The nanobody (VHH) in this run covered a patch of strands and loops, rich in acidic side chains, on a cupin domain-containing protein from Mycobacteroides annotated as (S)-ureidoglycine aminohydrolase. All structures were modelled, and every statement about binding is a prediction from those models, not a measurement.

Target sequence: MTDASRAPGVGTEHINAAAWELDLEALTEGVITGEPRAGAQAIYSIWGVEIGIWEMTPGAASDVEEDEIFVVLSGLGSIQHEDGSITPLHPGRLVRLHAGHRNTWHVTHTIRKVYLTPTTSPAVSPEQSTKGPL

Starting nanobody: QVQLVESGGGLVQAGGSLRLSCAASGFTISNAYLYWYRQAPGKEREWVAAIINRDDETRYADSVKGRFTISRDNAKNTVYLQMNSLKPEDTAVYYCNVIKKLSKVNYEDYWGQGTQVTVSA

Numbering is sequential along each chain, not by an antibody scheme. The binder's CDR3 lay across the target's E25–E29 loop and S62–E66 stretch, while CDR2 reached toward target T120. This design was the first baseline, the best so far against which each trial was judged.

## Trial 1: R54→K, K104→G, Y107→W

Binder R54 rested on target T120. K104 lay against target A40 and Y115 and formed a salt bridge with E66, while Y107 touched target E29 and D63 and hydrogen-bonded to the S62 backbone. The variant was predicted to lower affinity. It had no reliable pose, and although glycine necessarily gives up the lysine's salt bridge, any of the mutations could have been responsible.

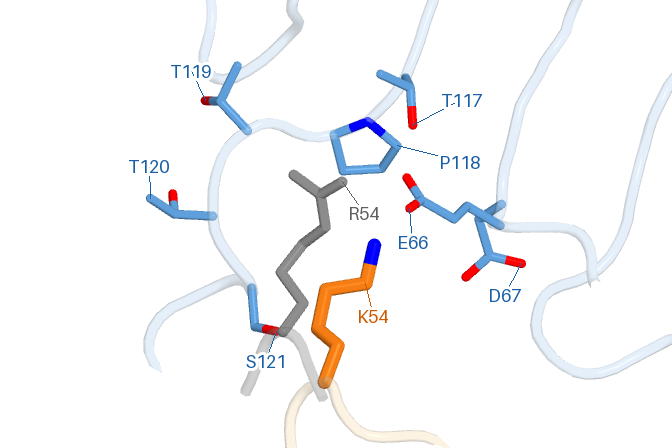
R54→K near target T119, T120 and S121, with the old side chain gray, the new one orange and target residues blue. Only one of the repeated predictions is pictured each time, with dashes for its possible hydrogen bonds; the text follows the consensus of the predictions, so the two can differ.

## Trial 2: I52→L, R54→I, S103→G

Binder I52 grazed target A99, R54 leaned on T120, and S103 just reached E25. The variant's predicted affinity sank below the baseline, and its placement was uncertain. Losing arginine's long, charged side chain beside an acidic surface may have hurt, but that change was not isolated.

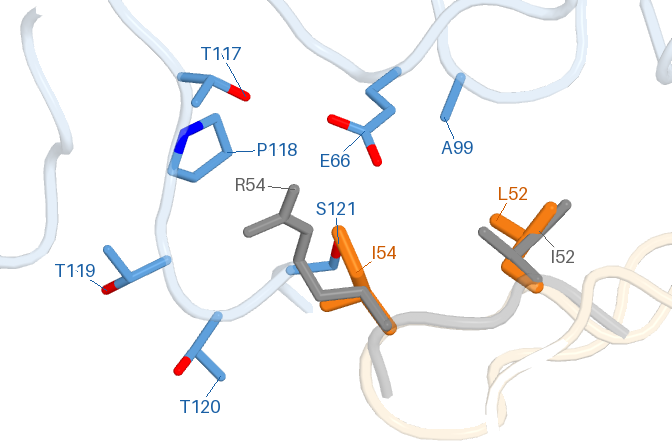
R54→I and I52→L laid onto the baseline pose, near target E66, A99 and T120.

## Trial 3: V105→G

Binder V105 nestled among target E25, L27, A38 and G39. The modelled variant was seemingly a weaker binder, with no dependable pose. Glycine probably left this small niche empty, and may also have loosened CDR3.

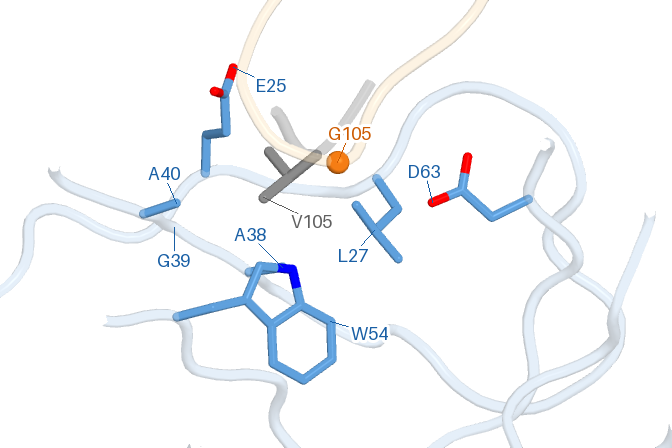
V105→G laid onto the baseline pose, among target E25, L27, A38 and G39.

## Trial 4: N97→D

Binder N97 made only glancing contact with target R102. Carrying aspartate, the nanobody was predicted to bind like the baseline, and the mutation was not kept. D97 formed a salt bridge with R102, and in a shifted pose binder D55 gained a hydrogen bond to target S121. The cost of stripping water from the charges may have offset their attraction.

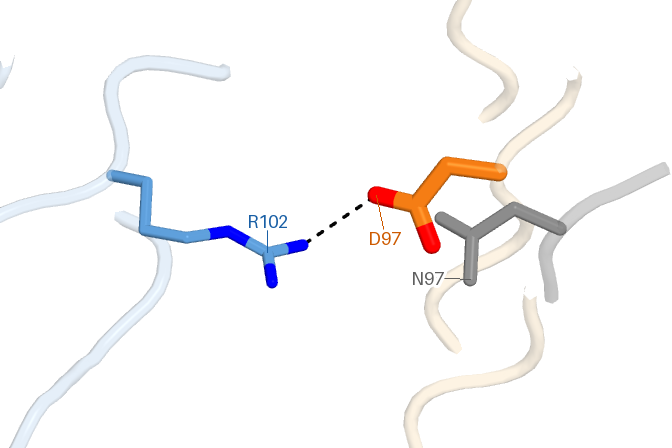
N97→D beside target R102.

## Trial 5: R54→Q, E57→N, N97→Y

Binder R54 lay on target T120, E57 brushed S121, P122 and V124, and N97 skimmed R102. With these mutations, the complex was expected to form less readily. No trustworthy pose emerged to explain why. Every variant replacing R54 had fared worse, though always alongside other mutations.

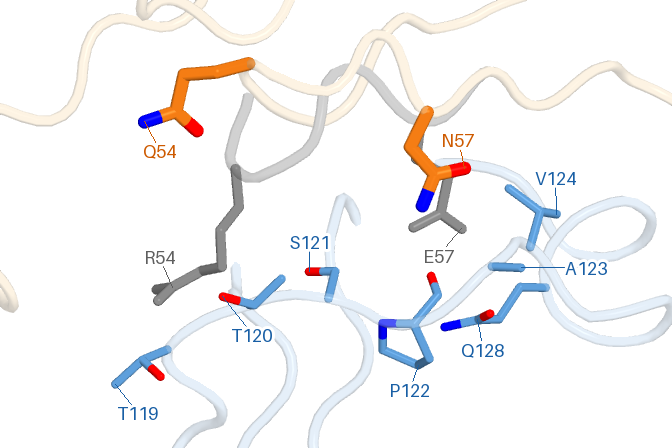
R54→Q and E57→N laid onto the baseline pose, along target T119 to V124.

## Trial 6: Y33→E, T58→N, K101→D

Binder Y33 leaned on target E66, T58 had no lasting contact, and K101 formed a salt bridge with target D63. This variant was predicted to bind more loosely, and could not be placed with confidence. Repulsion is a plausible reason, since it put new carboxylates where the target already presented its own.

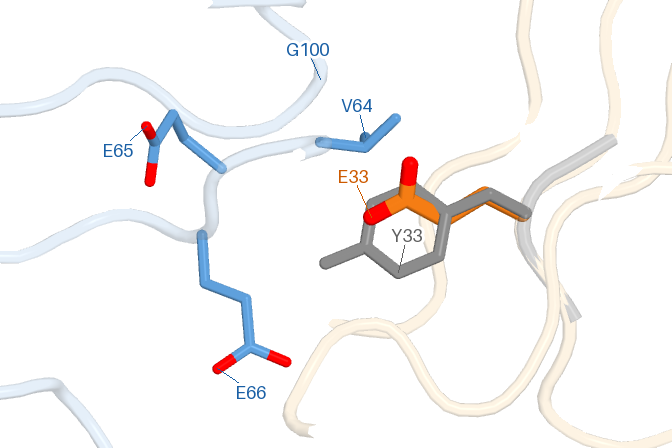
Y33→E laid onto the baseline pose, near target V64, E65, E66 and G100.

## Trial 7: I99→W

Binder I99 made a hydrophobic contact with target V64. The computed effect of tryptophan was to lower affinity. The pose was unresolved, but the indole may simply have been too bulky for this spot.

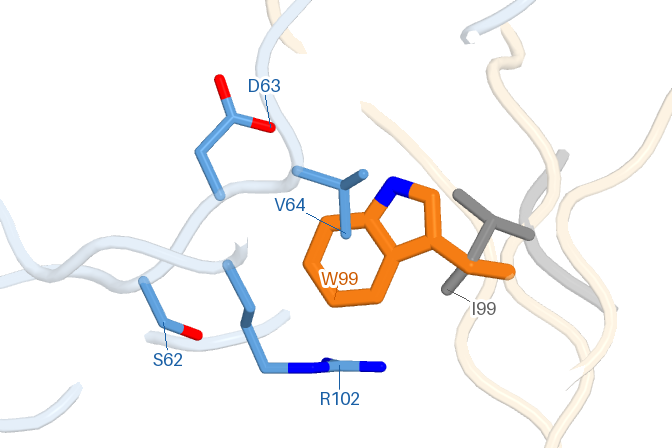
I99→W near target S62, D63, V64 and R102.

## Trial 8: I99→K, V105→T, D109→T

Binder I99 touched target V64, V105 filled the niche by L27 and A38, and D109 paired with target R102. Predicted affinity fell below the baseline, without a settled pose. Making the hydrophobic contacts polar and removing a salt bridge could each have contributed.

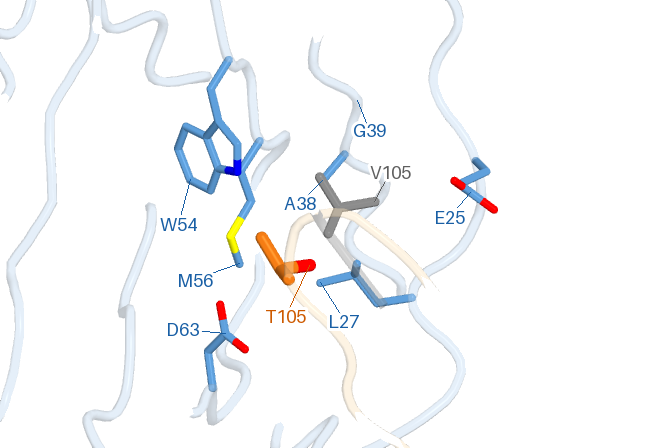
V105→T laid onto the baseline pose, near target L27, A38, G39 and W54.

## Trial 9: N106→Q

Binder N106 hydrogen-bonded to target E25 and T28 and to the backbone of A26 and T28, while resting on L27. The modelled variant appeared to be a far stronger binder and became the baseline.

Q106 kept all those interactions and added packing against E25. The pose shifted, bringing binder Y33 against target G100 and letting binder Y35 hydrogen-bond to the G100 backbone. The extra methylene probably let the amide hold its loop while the rest of the nanobody settled into a better position.

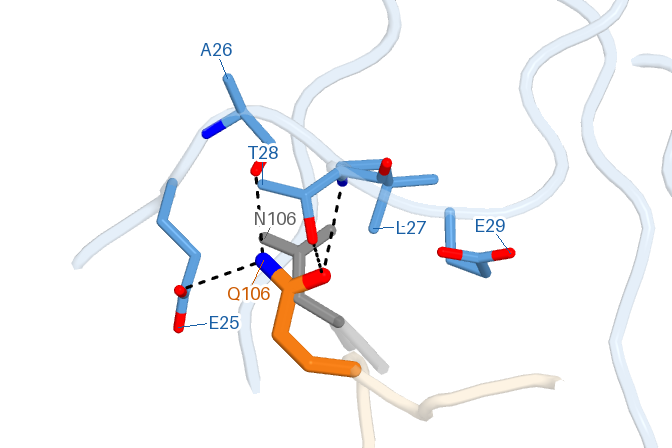
N106→Q against the target loop from E25 to E29.

## Trial 10: L102→V

Binder L102 had no persistent contact with the target. With valine there, the nanobody was predicted to bind like the baseline, and leucine stayed. The pose moved, but valine found no steady partner either, which likely explains the indifference.

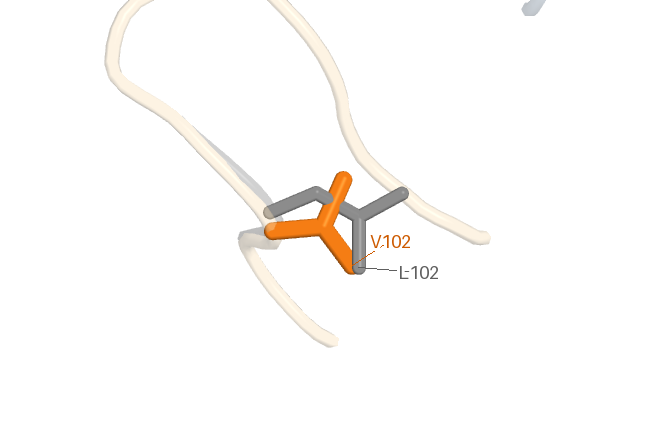
L102→V, with no target residue close enough to be drawn.

## Trial 11: Y107→W

Binder Y107 now lay against target E29, S62 and D63, hydrogen-bonding to both the side chain and backbone of S62. With tryptophan, the complex was expected to form far less readily, and no convincing pose was found. The larger ring, lacking tyrosine's hydroxyl, probably could not reproduce that fit against S62.

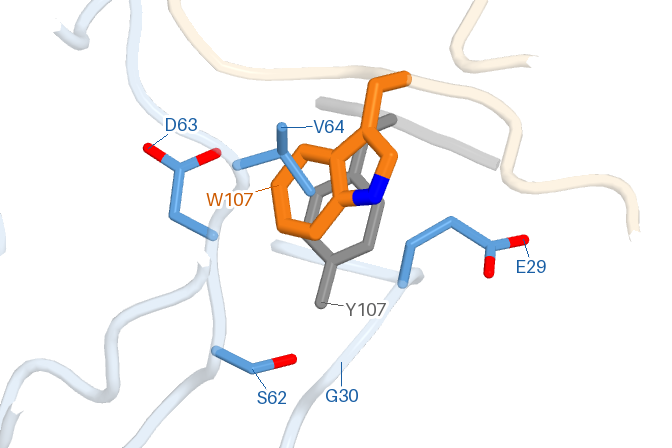
Y107→W near target E29, G30, S62 and D63.

## Trial 12: I99→Y, Y107→W, D109→G

Binder I99 touched target V64 and R102, and Y107 held S62. D109 formed its salt bridge with target R102 while sitting against the like-charged E29. The variant was predicted to bind more loosely.

In a shifted pose, Y99 lay on V64 and hydrogen-bonded to its backbone, W107 touched E29 and G30 but left S62, and G109 had no stable contact. Binder K104 also lost its salt bridge to target E66, and Q106 its packing on L27. Together these losses seem to have outweighed the new bond.

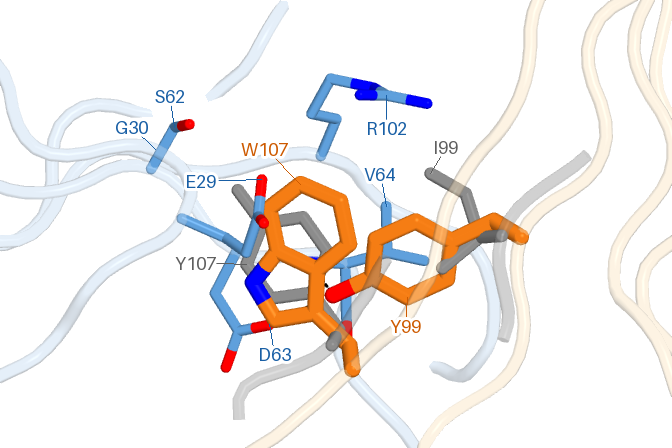
Y107→W and I99→Y near target E29, G30, S62, V64 and R102.

## Trial 13: Y33→F, R59→Y, Y107→F

Binder Y33 rested on target V64 and G100 and hydrogen-bonded to the E65 backbone. R59 bonded to the backbone of target A99, and Y107 to S62. The combination was predicted to lower affinity.

The pose shifted, and both phenylalanines kept their packing but lost the hydrogen bonds, while Y59 had no regular partner. Shedding these polar contacts probably caused the drop, though their shares cannot be separated.

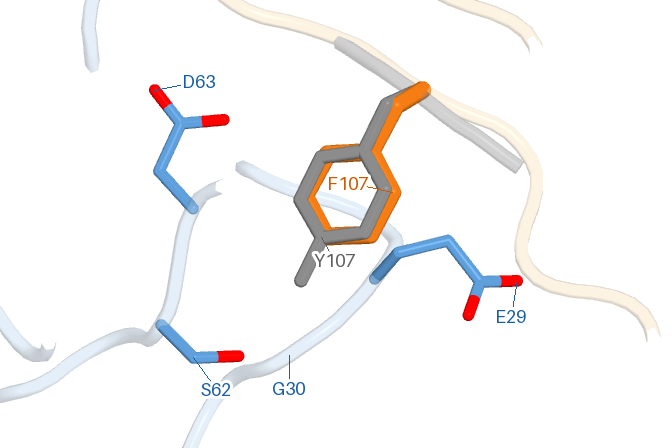
Y107→F near target E29, G30, S62 and D63.

## Trial 14: Y33→F, D56→N, I99→V

Binder Y33 sat on target V64 and G100 with its bond to the E65 backbone, D56 had no steady contact, and I99 touched V64 and R102. Predicted affinity rose above the baseline, and all three mutations were carried forward.

In the shifted pose, F33 spread across target V64, E66, A99 and G100. V99 touched only V64, N56 remained without a partner, and binder K104 lost its salt bridge to E66. Broader ring packing, a smaller residue at 99 or less negative charge near an acidic target may each have helped. Since Y33→F also appeared in trial 13, it was evidently no guarantee of improvement.

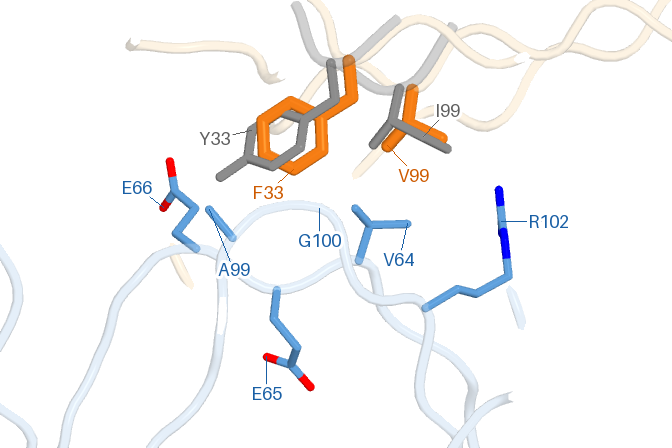
Y33→F and I99→V near target V64, E66, A99, G100 and R102.

## Trial 15: F33→W, R59→S, D109→G

Binder F33 covered target V64, E66, A99 and G100, R59 bonded to the A99 backbone, and D109 paired with R102. The modelled variant seemed a far weaker binder and had no credible pose. A larger ring may have crowded the site just as the polar anchors at 59 and 109 were removed.

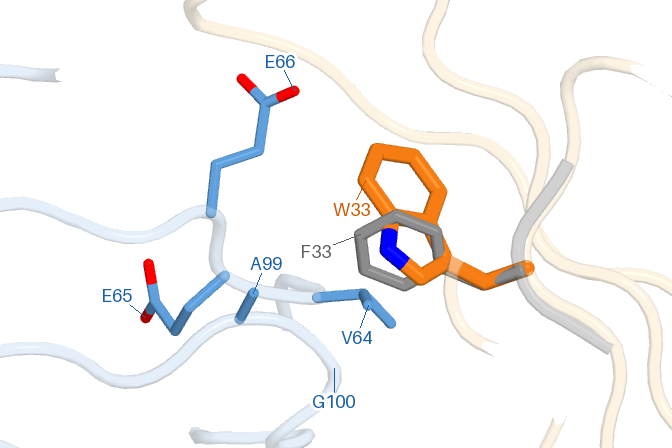
F33→W laid onto the baseline pose, near target V64, E66, A99 and G100.

## Trial 16: V105→R

Binder V105 sat against target E25, A38 and G39. Carrying arginine, the nanobody was predicted to bind far worse, and its position was undetermined. Despite the acidic residues nearby, the niche probably could not take a long, charged side chain. With the glycine result, this suggests a need for a compact filler.

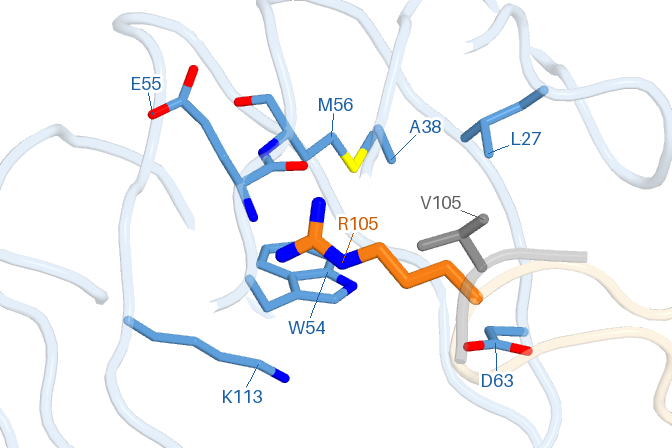
V105→R laid onto the baseline pose, near target L27, A38, W54, D63 and K113.

## Trial 17: F33→Y, K101→R, Y107→W

Binder F33 lay on the patch around target V64 and G100, and Y107 held S62. K101 formed a salt bridge with target D63, bonded to the V64 backbone and touched E66. The complex was expected to form about as readily as before, and the baseline stood.

The pose, however, was different. Y33 touched target A42 and hydrogen-bonded to E50, R101 made a backbone-to-backbone bond with A40, and W107 lay on P122. The tie therefore reflected another binding mode, and did not show that tryptophan fitted beside S62.

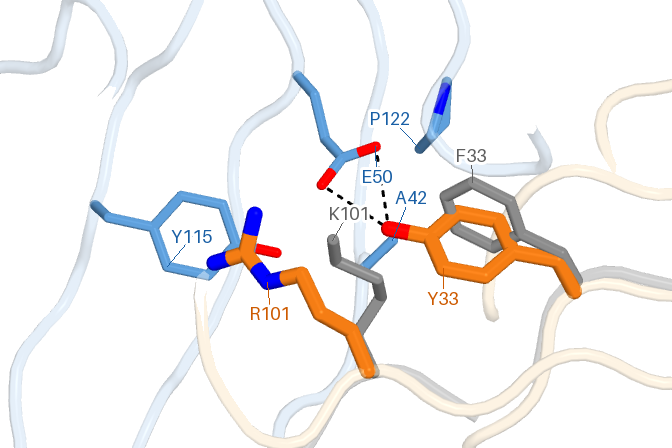
F33→Y and K101→R, with the old binder laid onto the new pose, near target A42, E50, Y115 and P122.

## The resulting design

The best design came from trial 14 and carried Y33→F, D56→N, I99→V and N106→Q. It was predicted to bind far better than the start, with moderate confidence in its modelled interface.

Final nanobody: QVQLVESGGGLVQAGGSLRLSCAASGFTISNAFLYWYRQAPGKEREWVAAIINRDNETRYADSVKGRFTISRDNAKNTVYLQMNSLKPEDTAVYYCNVVKKLSKVQYEDYWGQGTQVTVSA

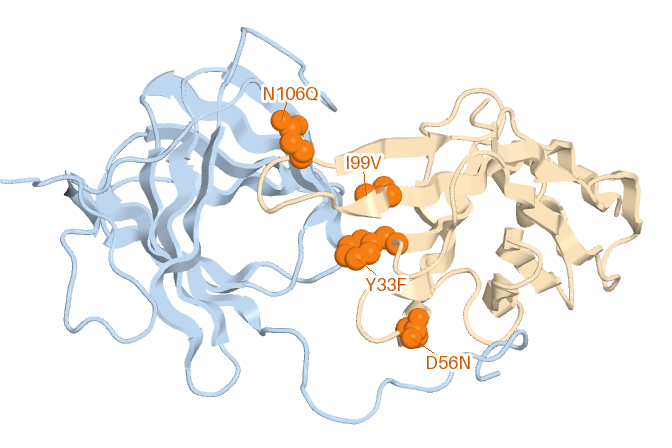
The whole final complex, with the target pale blue, the binder pale orange and side chains that differ from the start as orange spheres.

## What this target wants from a binder

The predictions favored a closely fitted CDR3, and single mutations gave the clearest evidence. Binder position 106 preferred glutamine to asparagine for bonding to the target's E25–T28 loop. Position 105 suited a compact hydrophobe such as valine against target A38 and G39, and 107 suited tyrosine bonded to S62. Position 99 did best with a modest aliphatic side chain on target V64.

Support for the surrounding contacts was less direct. Binder F33 and Y35 lay against target G100, and R59 bonded to the A99 backbone. Basic side chains met the target's acids, with binder R54 on E66, K101 on D63 and K104 on E68, while binder D109 paired with target R102.

In this pose, the predictions argued against tryptophan at 99 or 107 and against glycine or arginine at 105. More tentatively, they disfavored acids at 33 and 101 and the loss of R54, R59 or D109. An added salt bridge at 97 brought no predicted gain, so the models seemed to reward side chains of the right length and shape more than extra charge pairing.